# Tuning a minibinder against ribose 5-phosphate isomerase B

The target is bacterial ribose 5-phosphate isomerase B.

Target sequence: MKLKVAIASDHGGYNLKEFIKDSFDLNWIDLGTGDDKNSVDYPEFGKAVAETVADGDADFGVAICGTGIGISIACNRNPGIRAALCTNATMARLTREHNDANVLCLGERITGTEAALDIVKTFLETEFEGGRHQRRIDKLSD

Starting binder: DRVRFDQPPTEAAAQFGYYFRIKVEADDESFSRLNKAFDALRKEFNAGRDKLYEEGDEEGLEKLFQEIFDKMEKAVREILGI

Co-folded model of the target and the binder:
Amino acid sequence: MKLKVAIASDHGGYNLKEFIKDSFDLNWIDLGTGDDKNSVDYPEFGKAVAETVADGDADFGVAICGTGIGISIACNRNPGIRAALCTNATMARLTREHNDANVLCLGERITGTEAALDIVKTFLETEFEGGRHQRRIDKLSD
Amino acid sequence: DRVRFDQPPTEAAAQFGYYFRIKVEADDESFSRLNKAFDALRKEFNAGRDKLYEEGDEEGLEKLFQEIFDKMEKAVREILGI
């Protein structure tokens, strides 16, 4: 079974969202938005990704806005979510290994398409290390 | 249930972007077919919405949204055999 990955963006992240979907052969759950012209509010899309992951309907999430920052804040409002804004593949690897991040956040205005491919690939392929890191992330759920 | 559909949270979200969450237990081929069907329906919605919005046809927009949602539900049922 391929990974199920929830993905969403506001209008500012729409083109990168579609590029990522087309670049990886996964079981995508696309939560919108549906075009890059009509302004929409990123918190609704971050919340949708977060809920889909937290409910177990997707294995991971990808949430994109202009900078990635706002949608990461929205995702992290859900106590079951550890969303990480990554601007490079090293961050993607370390947040998976150490933070058990379950949602990747990207900024279309920040990250070019080649870097986004490396970040997404690394995030989805890297396993959580467990051990002492488990104790630390448990404190985020308090 | 293998499938649950969530309506968009607001009519504005439906008109300018949509949120559609499903809980589905399906094989990879079924997921691929669903994604292709949804992509086509999203394009159909956008084309119809832009025309009706430019014309100021609010009743037409509501009817279009319901028509597209019904088509999405039908596509899911046909692809999953339910």

Every structure here is predicted, and every change in binding is a computational model's judgment of that structure, not a measurement.

## Helix contacts and the binder's loops

The first trial is F16V/F31L. F16, in binder helix 1, rests against target N38, while F31, in helix 2, lies on target K4 and N27. The pair scores far below the starting design, which remains the template, the design on which mutations are made. The variant cannot be placed reliably on the target. Both mutations trade an aromatic ring for a smaller aliphatic group, so lost packing is a plausible cause, but their effects cannot be separated.

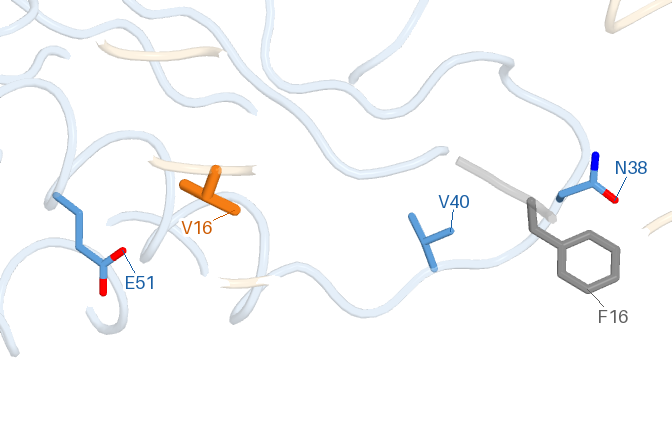
F16V overlaid on the template's pose, with the old side chain gray, the new one orange and target N38, V40 and E51 blue. Here and below, any dashes link polar atoms that lie close in one sampled model; the text goes by what most predictions agree on, which may be fewer bonds.

D28P changes a helix 2 aspartate that sits against target M1 and K2 and hydrogen bonds to both the K2 backbone and N27. It scores far below the template, and no dependable binding mode emerges. Proline cannot replace the carboxylate's hydrogen bonds, and it also restricts the backbone, so either effect could be responsible.

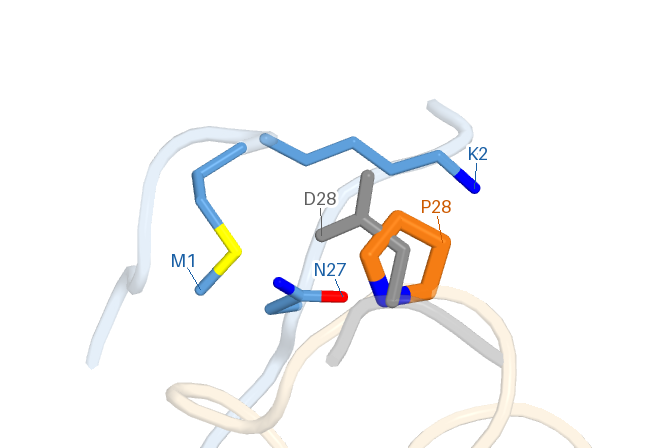
D28P laid onto the template's pose, beside target M1, K2 and N27.

Next comes Y19I, at a binder loop tyrosine that contacts target L31 and A48. The result falls far below the template, with the binder's position left uncertain. Isoleucine has less reach than tyrosine and branches right beside the backbone, which may suit this loop poorly.

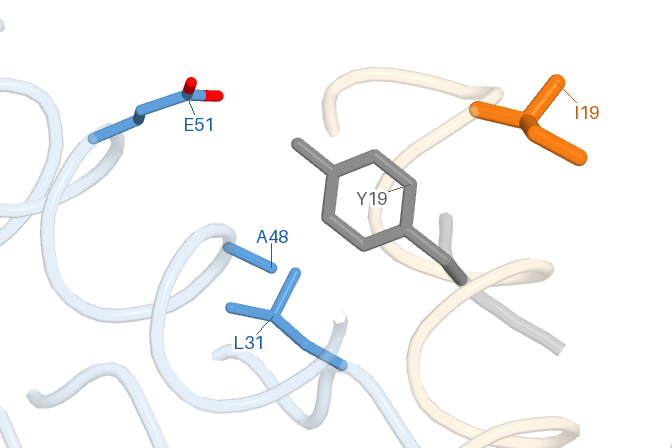
Y19I superimposed on the template's pose, with target L31, A48 and E51.

D6Y replaces a loop aspartate that has no consistent contact with the target. This variant scores above the template and takes its place. Y6 hydrogen bonds to target D57. Binder R21 gains packing against target E51 and a salt bridge to D57, and binder Y19 forms a backbone-to-backbone hydrogen bond with target L31. Target E51, D55 and D57 make an acidic patch, so exchanging a nearby negative charge for a neutral hydrogen bond donor probably helps the loops settle there.

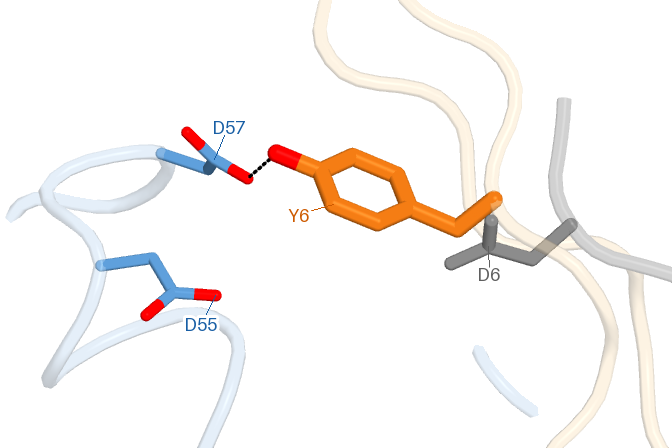
D6Y with target D55 and D57.

With Y6 carried forward, G17A adds a methyl group to a loop glycine that only grazes target G32, T33 and G34. It scores far below the template and yields no trustworthy complex. There may be too little room for a side chain, or the binder loop may need backbone angles that only glycine adopts easily.

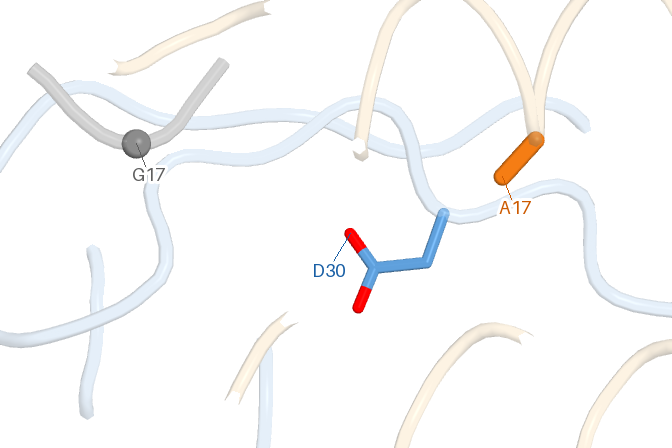
G17A laid onto the template's pose, near target D30.

## Around target D35 and N38, and the helices behind the interface

R49Y removes a helix 2 arginine that forms a salt bridge with target D35. The mutant scores below the template. The tyrosine merely brushes target N38, and losses appear elsewhere: binder Y18 comes off target F45 and A48, and binder Y19 loses its backbone bond to target L31. The charge pair may therefore help position the whole binder.

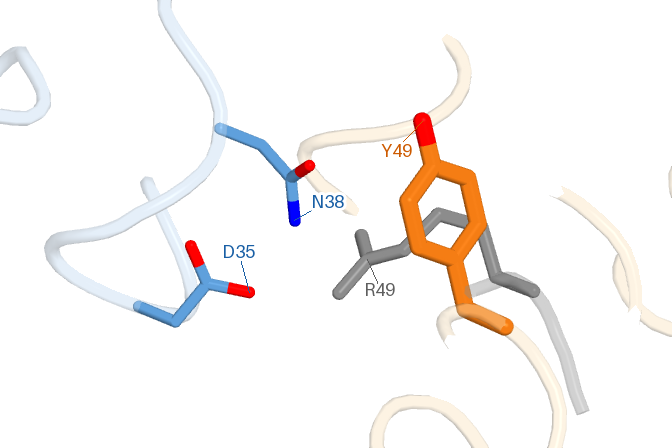
R49Y beside target D35 and N38.

In binder helix 3, E73M alters a glutamate with no steady partner on the target. It comes in far below the template, without a reliable docking arrangement. The contacts do not explain this, though an effect on the binder's own fold is possible.

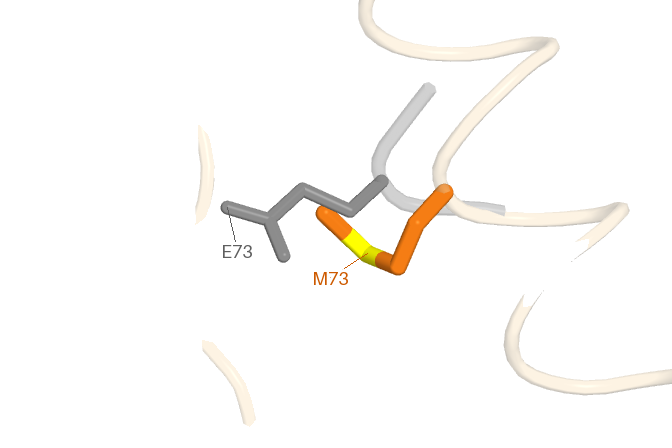
E73M, with no target residue near enough to draw.

Y53K swaps out a helix 2 tyrosine that makes only glancing contact with target N38. It scores above the template, so K53 joins Y6 in the new one. The lysine hydrogen bonds to target N38. Its flexible chain probably brings a donor to the asparagine more easily than the rigid ring can, and a positive charge should be comfortable in a target loop that also carries D35.

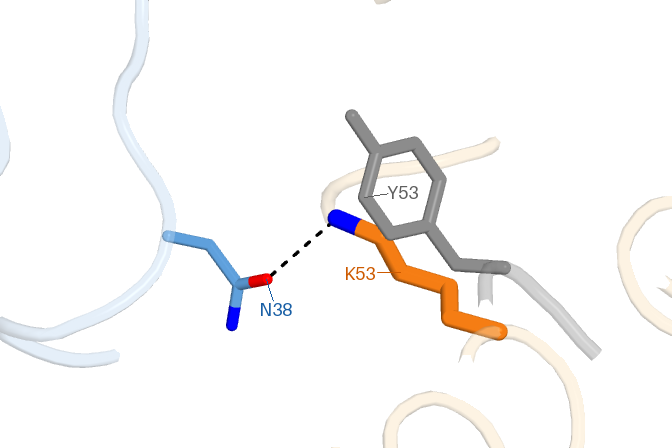
Y53K next to target N38.

R49Y/M72P combines replacement of the arginine paired with target D35 and a change at a helix 3 methionine that has no regular target contact. Together they score far below the template. Y49 lies against target N38, and P72 stays off the interface. Binder R21 loses its links to target T52 and D57, and the binder's V24 backbone loses a hydrogen bond to target K4. New salt bridges, from binder K23 to target D57 and binder R42 to target D30, evidently do not compensate. Proline may distort helix 3 and add to the cost of losing the arginine, but its share is not isolated.

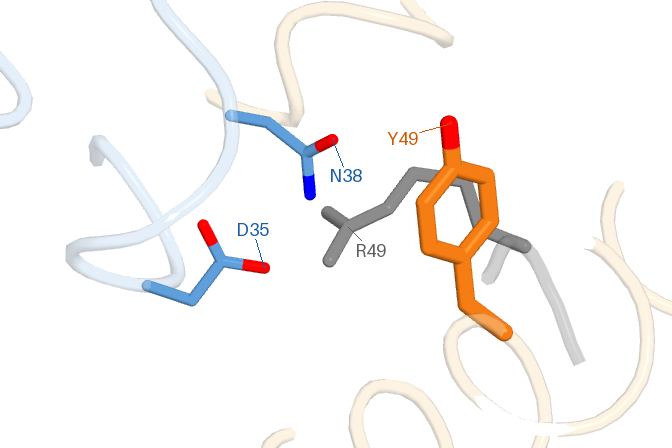
R49Y from the double mutant, with target D35 and N38.

F45Y adds a hydroxyl to a binder helix 2 phenylalanine that makes no lasting contact with the target. This one scores below the template. Y45 does not engage the target either, but other contacts shift. Binder R4 and R42 gain salt bridges to target D55 and D30, respectively, and binder E25 meets target M1. Meanwhile, binder V24 loses its bond to target K4, and binder F31 leaves target I29. The hydroxyl may disturb the binder's internal packing, although these mixed changes give no clear explanation.

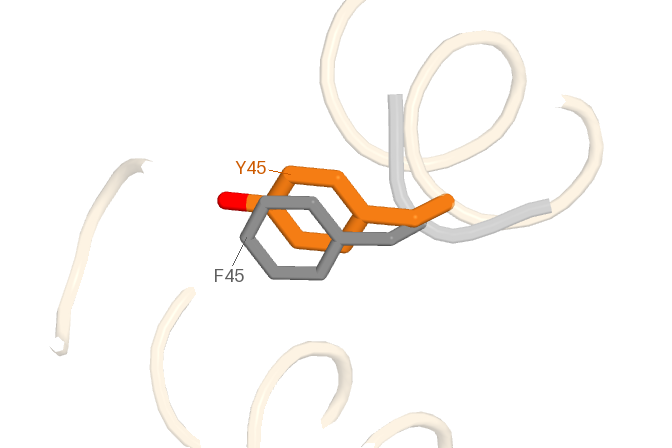
Binder F45Y, with no target residue within drawing distance.

D50L replaces a helix 2 aspartate that lies close to another negative charge, target D35. The variant ends up below the template. Leucine only skims target D35 and N38, while binder N46 gains packing against target G34. Relieving the repulsion is apparently not enough, perhaps because a hydrophobic side chain has little to offer this polar loop.

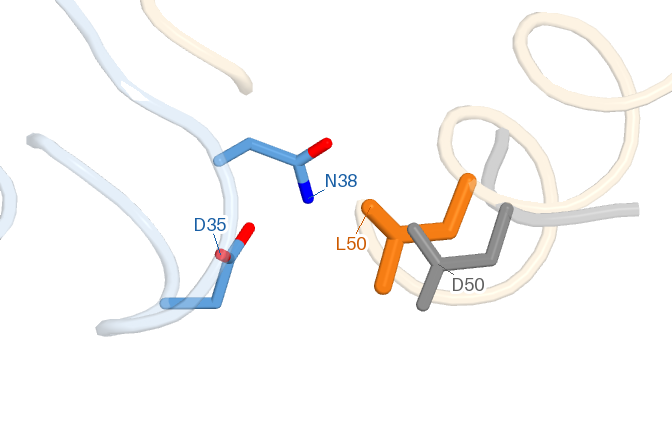
D50L near target D35 and N38.

## Helix 2 along the target's strands and loops

A26F/F31M changes a loop alanine that lightly touches target M1 and the binder phenylalanine that, in this template, covers target K4, N27 and I29. The combination scores far below the template. F26 makes no more of target M1 than alanine does, M31 retains only target N27, and the bond from binder V24 to target K4 disappears. Reduced coverage of the target's strands is a reasonable suspect, but the added bulk at binder position 26 could also contribute.

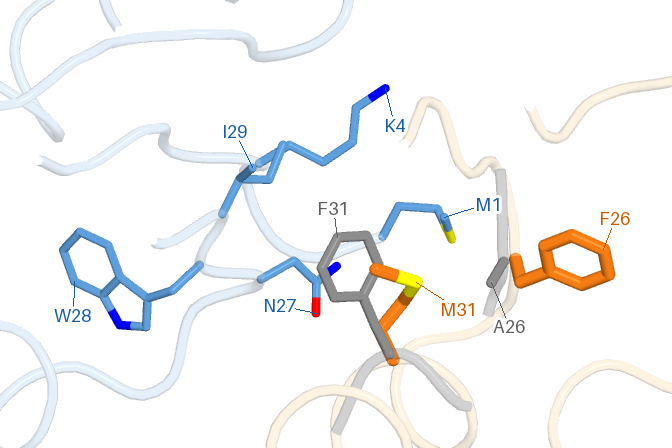
A26F/F31M with target M1, K4, N27, W28 and I29.

R42L acts on a helix 2 arginine that leans on target D30 and hydrogen bonds to its backbone, while sitting near the like charge of target K21. It scores far below the template. Leucine finds no stable contact, and the hydrogen bonds from binder R21 to target T52 and binder V24 to target K4 are lost too. Arginine's reach and hydrogen bonding seem to outweigh any repulsion from the lysine.

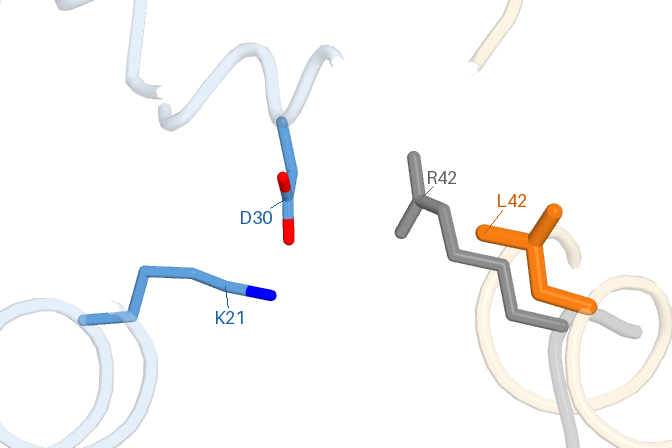
R42L beside target K21 and D30.

R49Y now returns alone, on the template containing K53, again replacing the salt bridge partner of target D35. Here it scores far below the template, and the binder has no well-defined placement. The mutation is thus enough for a large drop without M72P. Tyrosine does worse than arginine with either residue at binder position 53, suggesting that K53 cannot stand in for the charge pair.

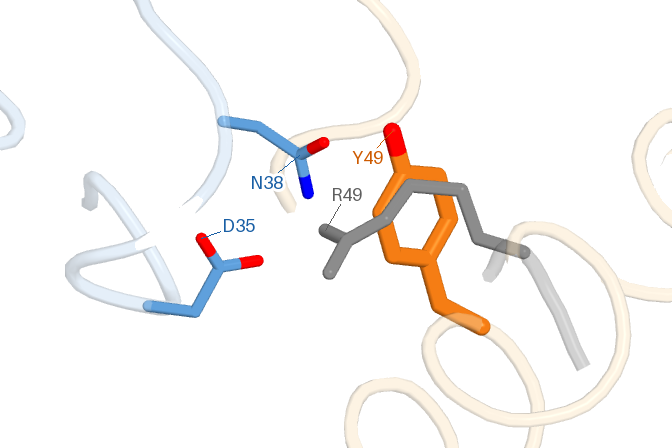
The single mutation R49Y, with target D35 and N38.

D28Y/K53T alters both ends of helix 2. Binder D28 contacts target M1 and hydrogen bonds to K2 and N27, while binder K53 bonds to target N38. The double mutant lands far below the template, with no convincing bound arrangement. Tyrosine may be too bulky for the aspartate's site and threonine too short to reach the asparagine, but this trial cannot tell the two effects apart.

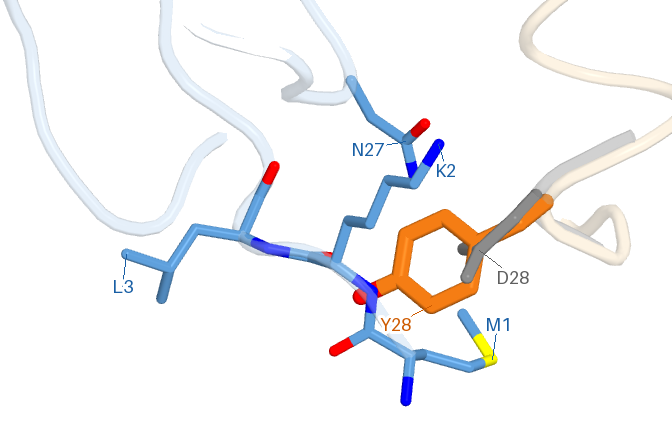
D28Y overlaid on the template's pose, with target M1, K2, L3 and N27.

D28L/K53Y replaces the same partners of target M1, K2, N27 and N38, this time restoring the binder's original tyrosine at 53. It too scores far below the template, and its position on the target is unresolved. The reversion undoes an earlier gain, so leucine cannot take all the blame. Still, proline, tyrosine and leucine all lack the carboxylate of D28, and the three results are consistent with its hydrogen bonds being important.

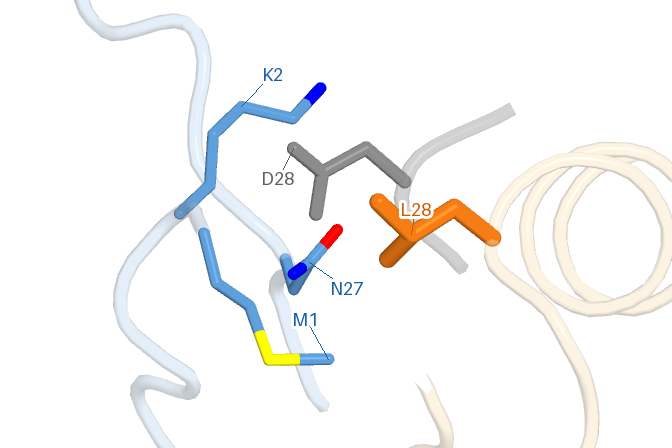
D28L near target M1, K2 and N27.

## Target I29, L31 and the flanking patches

I22E puts a charge in place of a binder loop isoleucine that just reaches target I29. It scores far below the template, leaving no credible model of the complex. So light a contact hardly accounts for the drop. The isoleucine may support the binder's own core, or glutamate may be costly to bury beside a hydrophobic target residue.

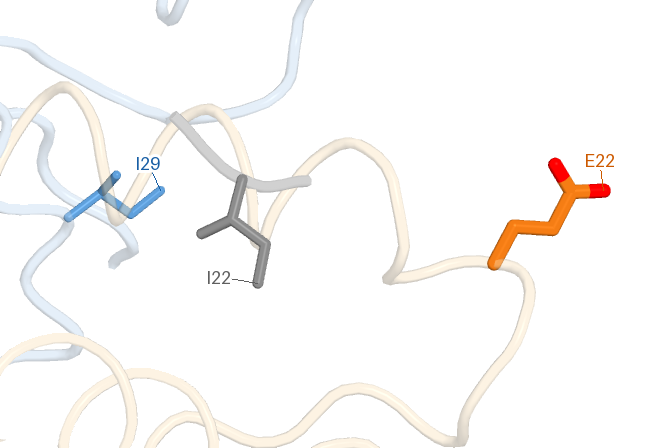
I22E laid onto the template's pose, next to target I29.

Y19M/F31W changes two binder aromatics: Y19 rests on target L31, and F31 spans target K4, N27 and I29. The pair scores above the template, and both mutations are carried forward. W31 keeps all three partners, whereas M19 has no persistent target contact. Binder R42 regains its salt bridge to target D30, and binder V24 loses its bond to target K4, so that bond appears dispensable.

The larger indole may cover the target's strands better, although neither mutation is tested alone. Tyrosine's packing at binder position 19 is evidently not essential in this setting, so the earlier Y19I result may owe more to isoleucine's branched shape than to the missing ring.

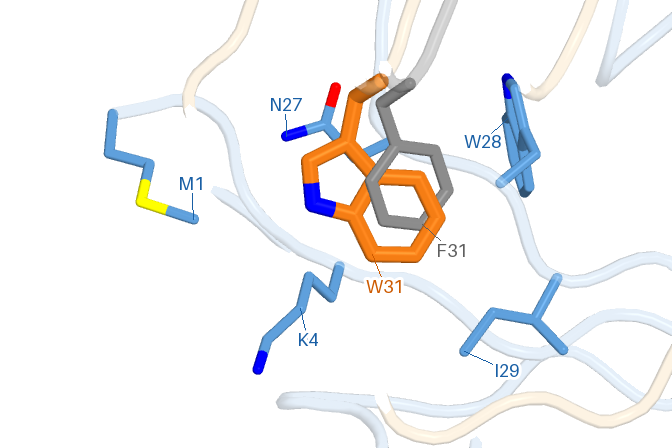
F31W with target M1, K4, N27, W28 and I29.

Y6V/F16I replaces the binder tyrosine bonded to target D57 and the helix 1 phenylalanine, which now nestles among target N38, V40 and F45. The variant scores far below the template. Neither new side chain holds a target contact, though binder K23 gains a salt bridge to target D57. Valine cannot supply tyrosine's hydrogen bond, and isoleucine probably fills the ring's site poorly. Both replacements of F16 come with a second mutation, so its importance remains an inference.

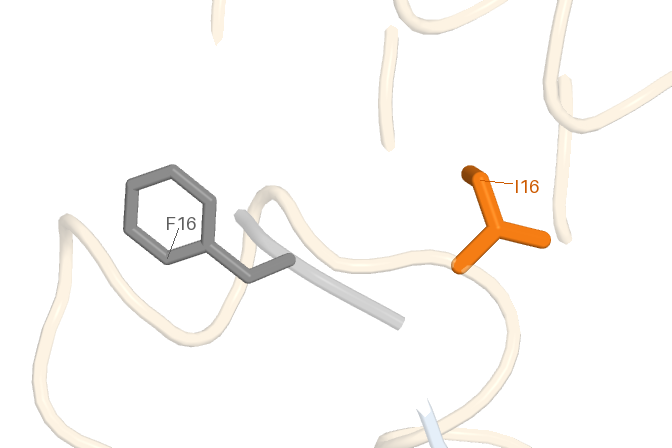
F16I with the old binder laid onto the new pose and no target residue close enough to show.

## The interface as a whole

The best design is D6Y/Y19M/F31W/Y53K. It scores far above the starting binder, and its interface is predicted with confidence.

Final sequence: DRVRFYQPPTEAAAQFGYMFRIKVEADDESWSRLNKAFDALRKEFNAGRDKLKEEGDEEGLEKLFQEIFDKMEKAVREILGI

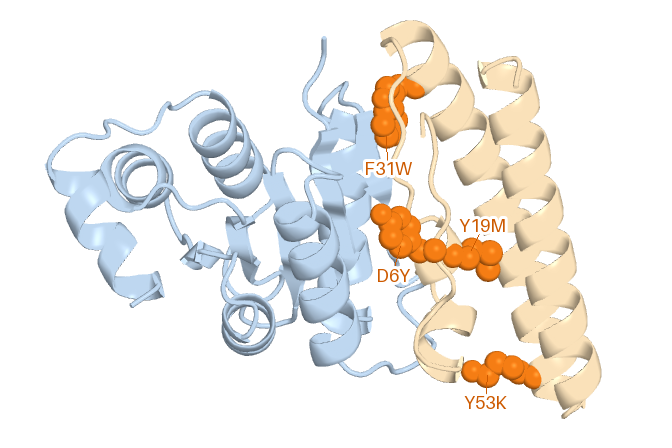
The whole final complex, with the target pale blue, the binder pale orange and the side chains that differ from the start as orange spheres.

At the target's acidic patch, the predictions favor hydrogen bond donors and positive charge. Binder R21 forms salt bridges with target E51, D55 and D57, supported by binder Y6 bonding to D57 and binder Y18 to E51. For packing, they favor broad aromatic rings: binder F16 against target N38, V40 and F45, and binder W31 across target K4, N27 and I29. The evidence for both rings comes from paired mutations, and the gain with W31 is shared with M19.

Along helix 2, the predictions favor polar side chains matched to specific partners. These are aspartate at binder position 28 for target K2 and N27, arginines at 42 and 49 for target D30 and D35, and lysine at 53 for target N38. Even binder D50, despite its like-charged neighbor, is preferred to leucine, and it hydrogen bonds to target N38 in the final model.

The predictions disfavor trading these polar contacts for hydrophobic bulk, putting proline into the helices, or enlarging binder G17. They also argue against isoleucine at binder position 19 and an acid at 22. Residues off the interface deserve care as well, since mutating binder F45 or E73 weakens predicted binding even though neither holds a contact with the target.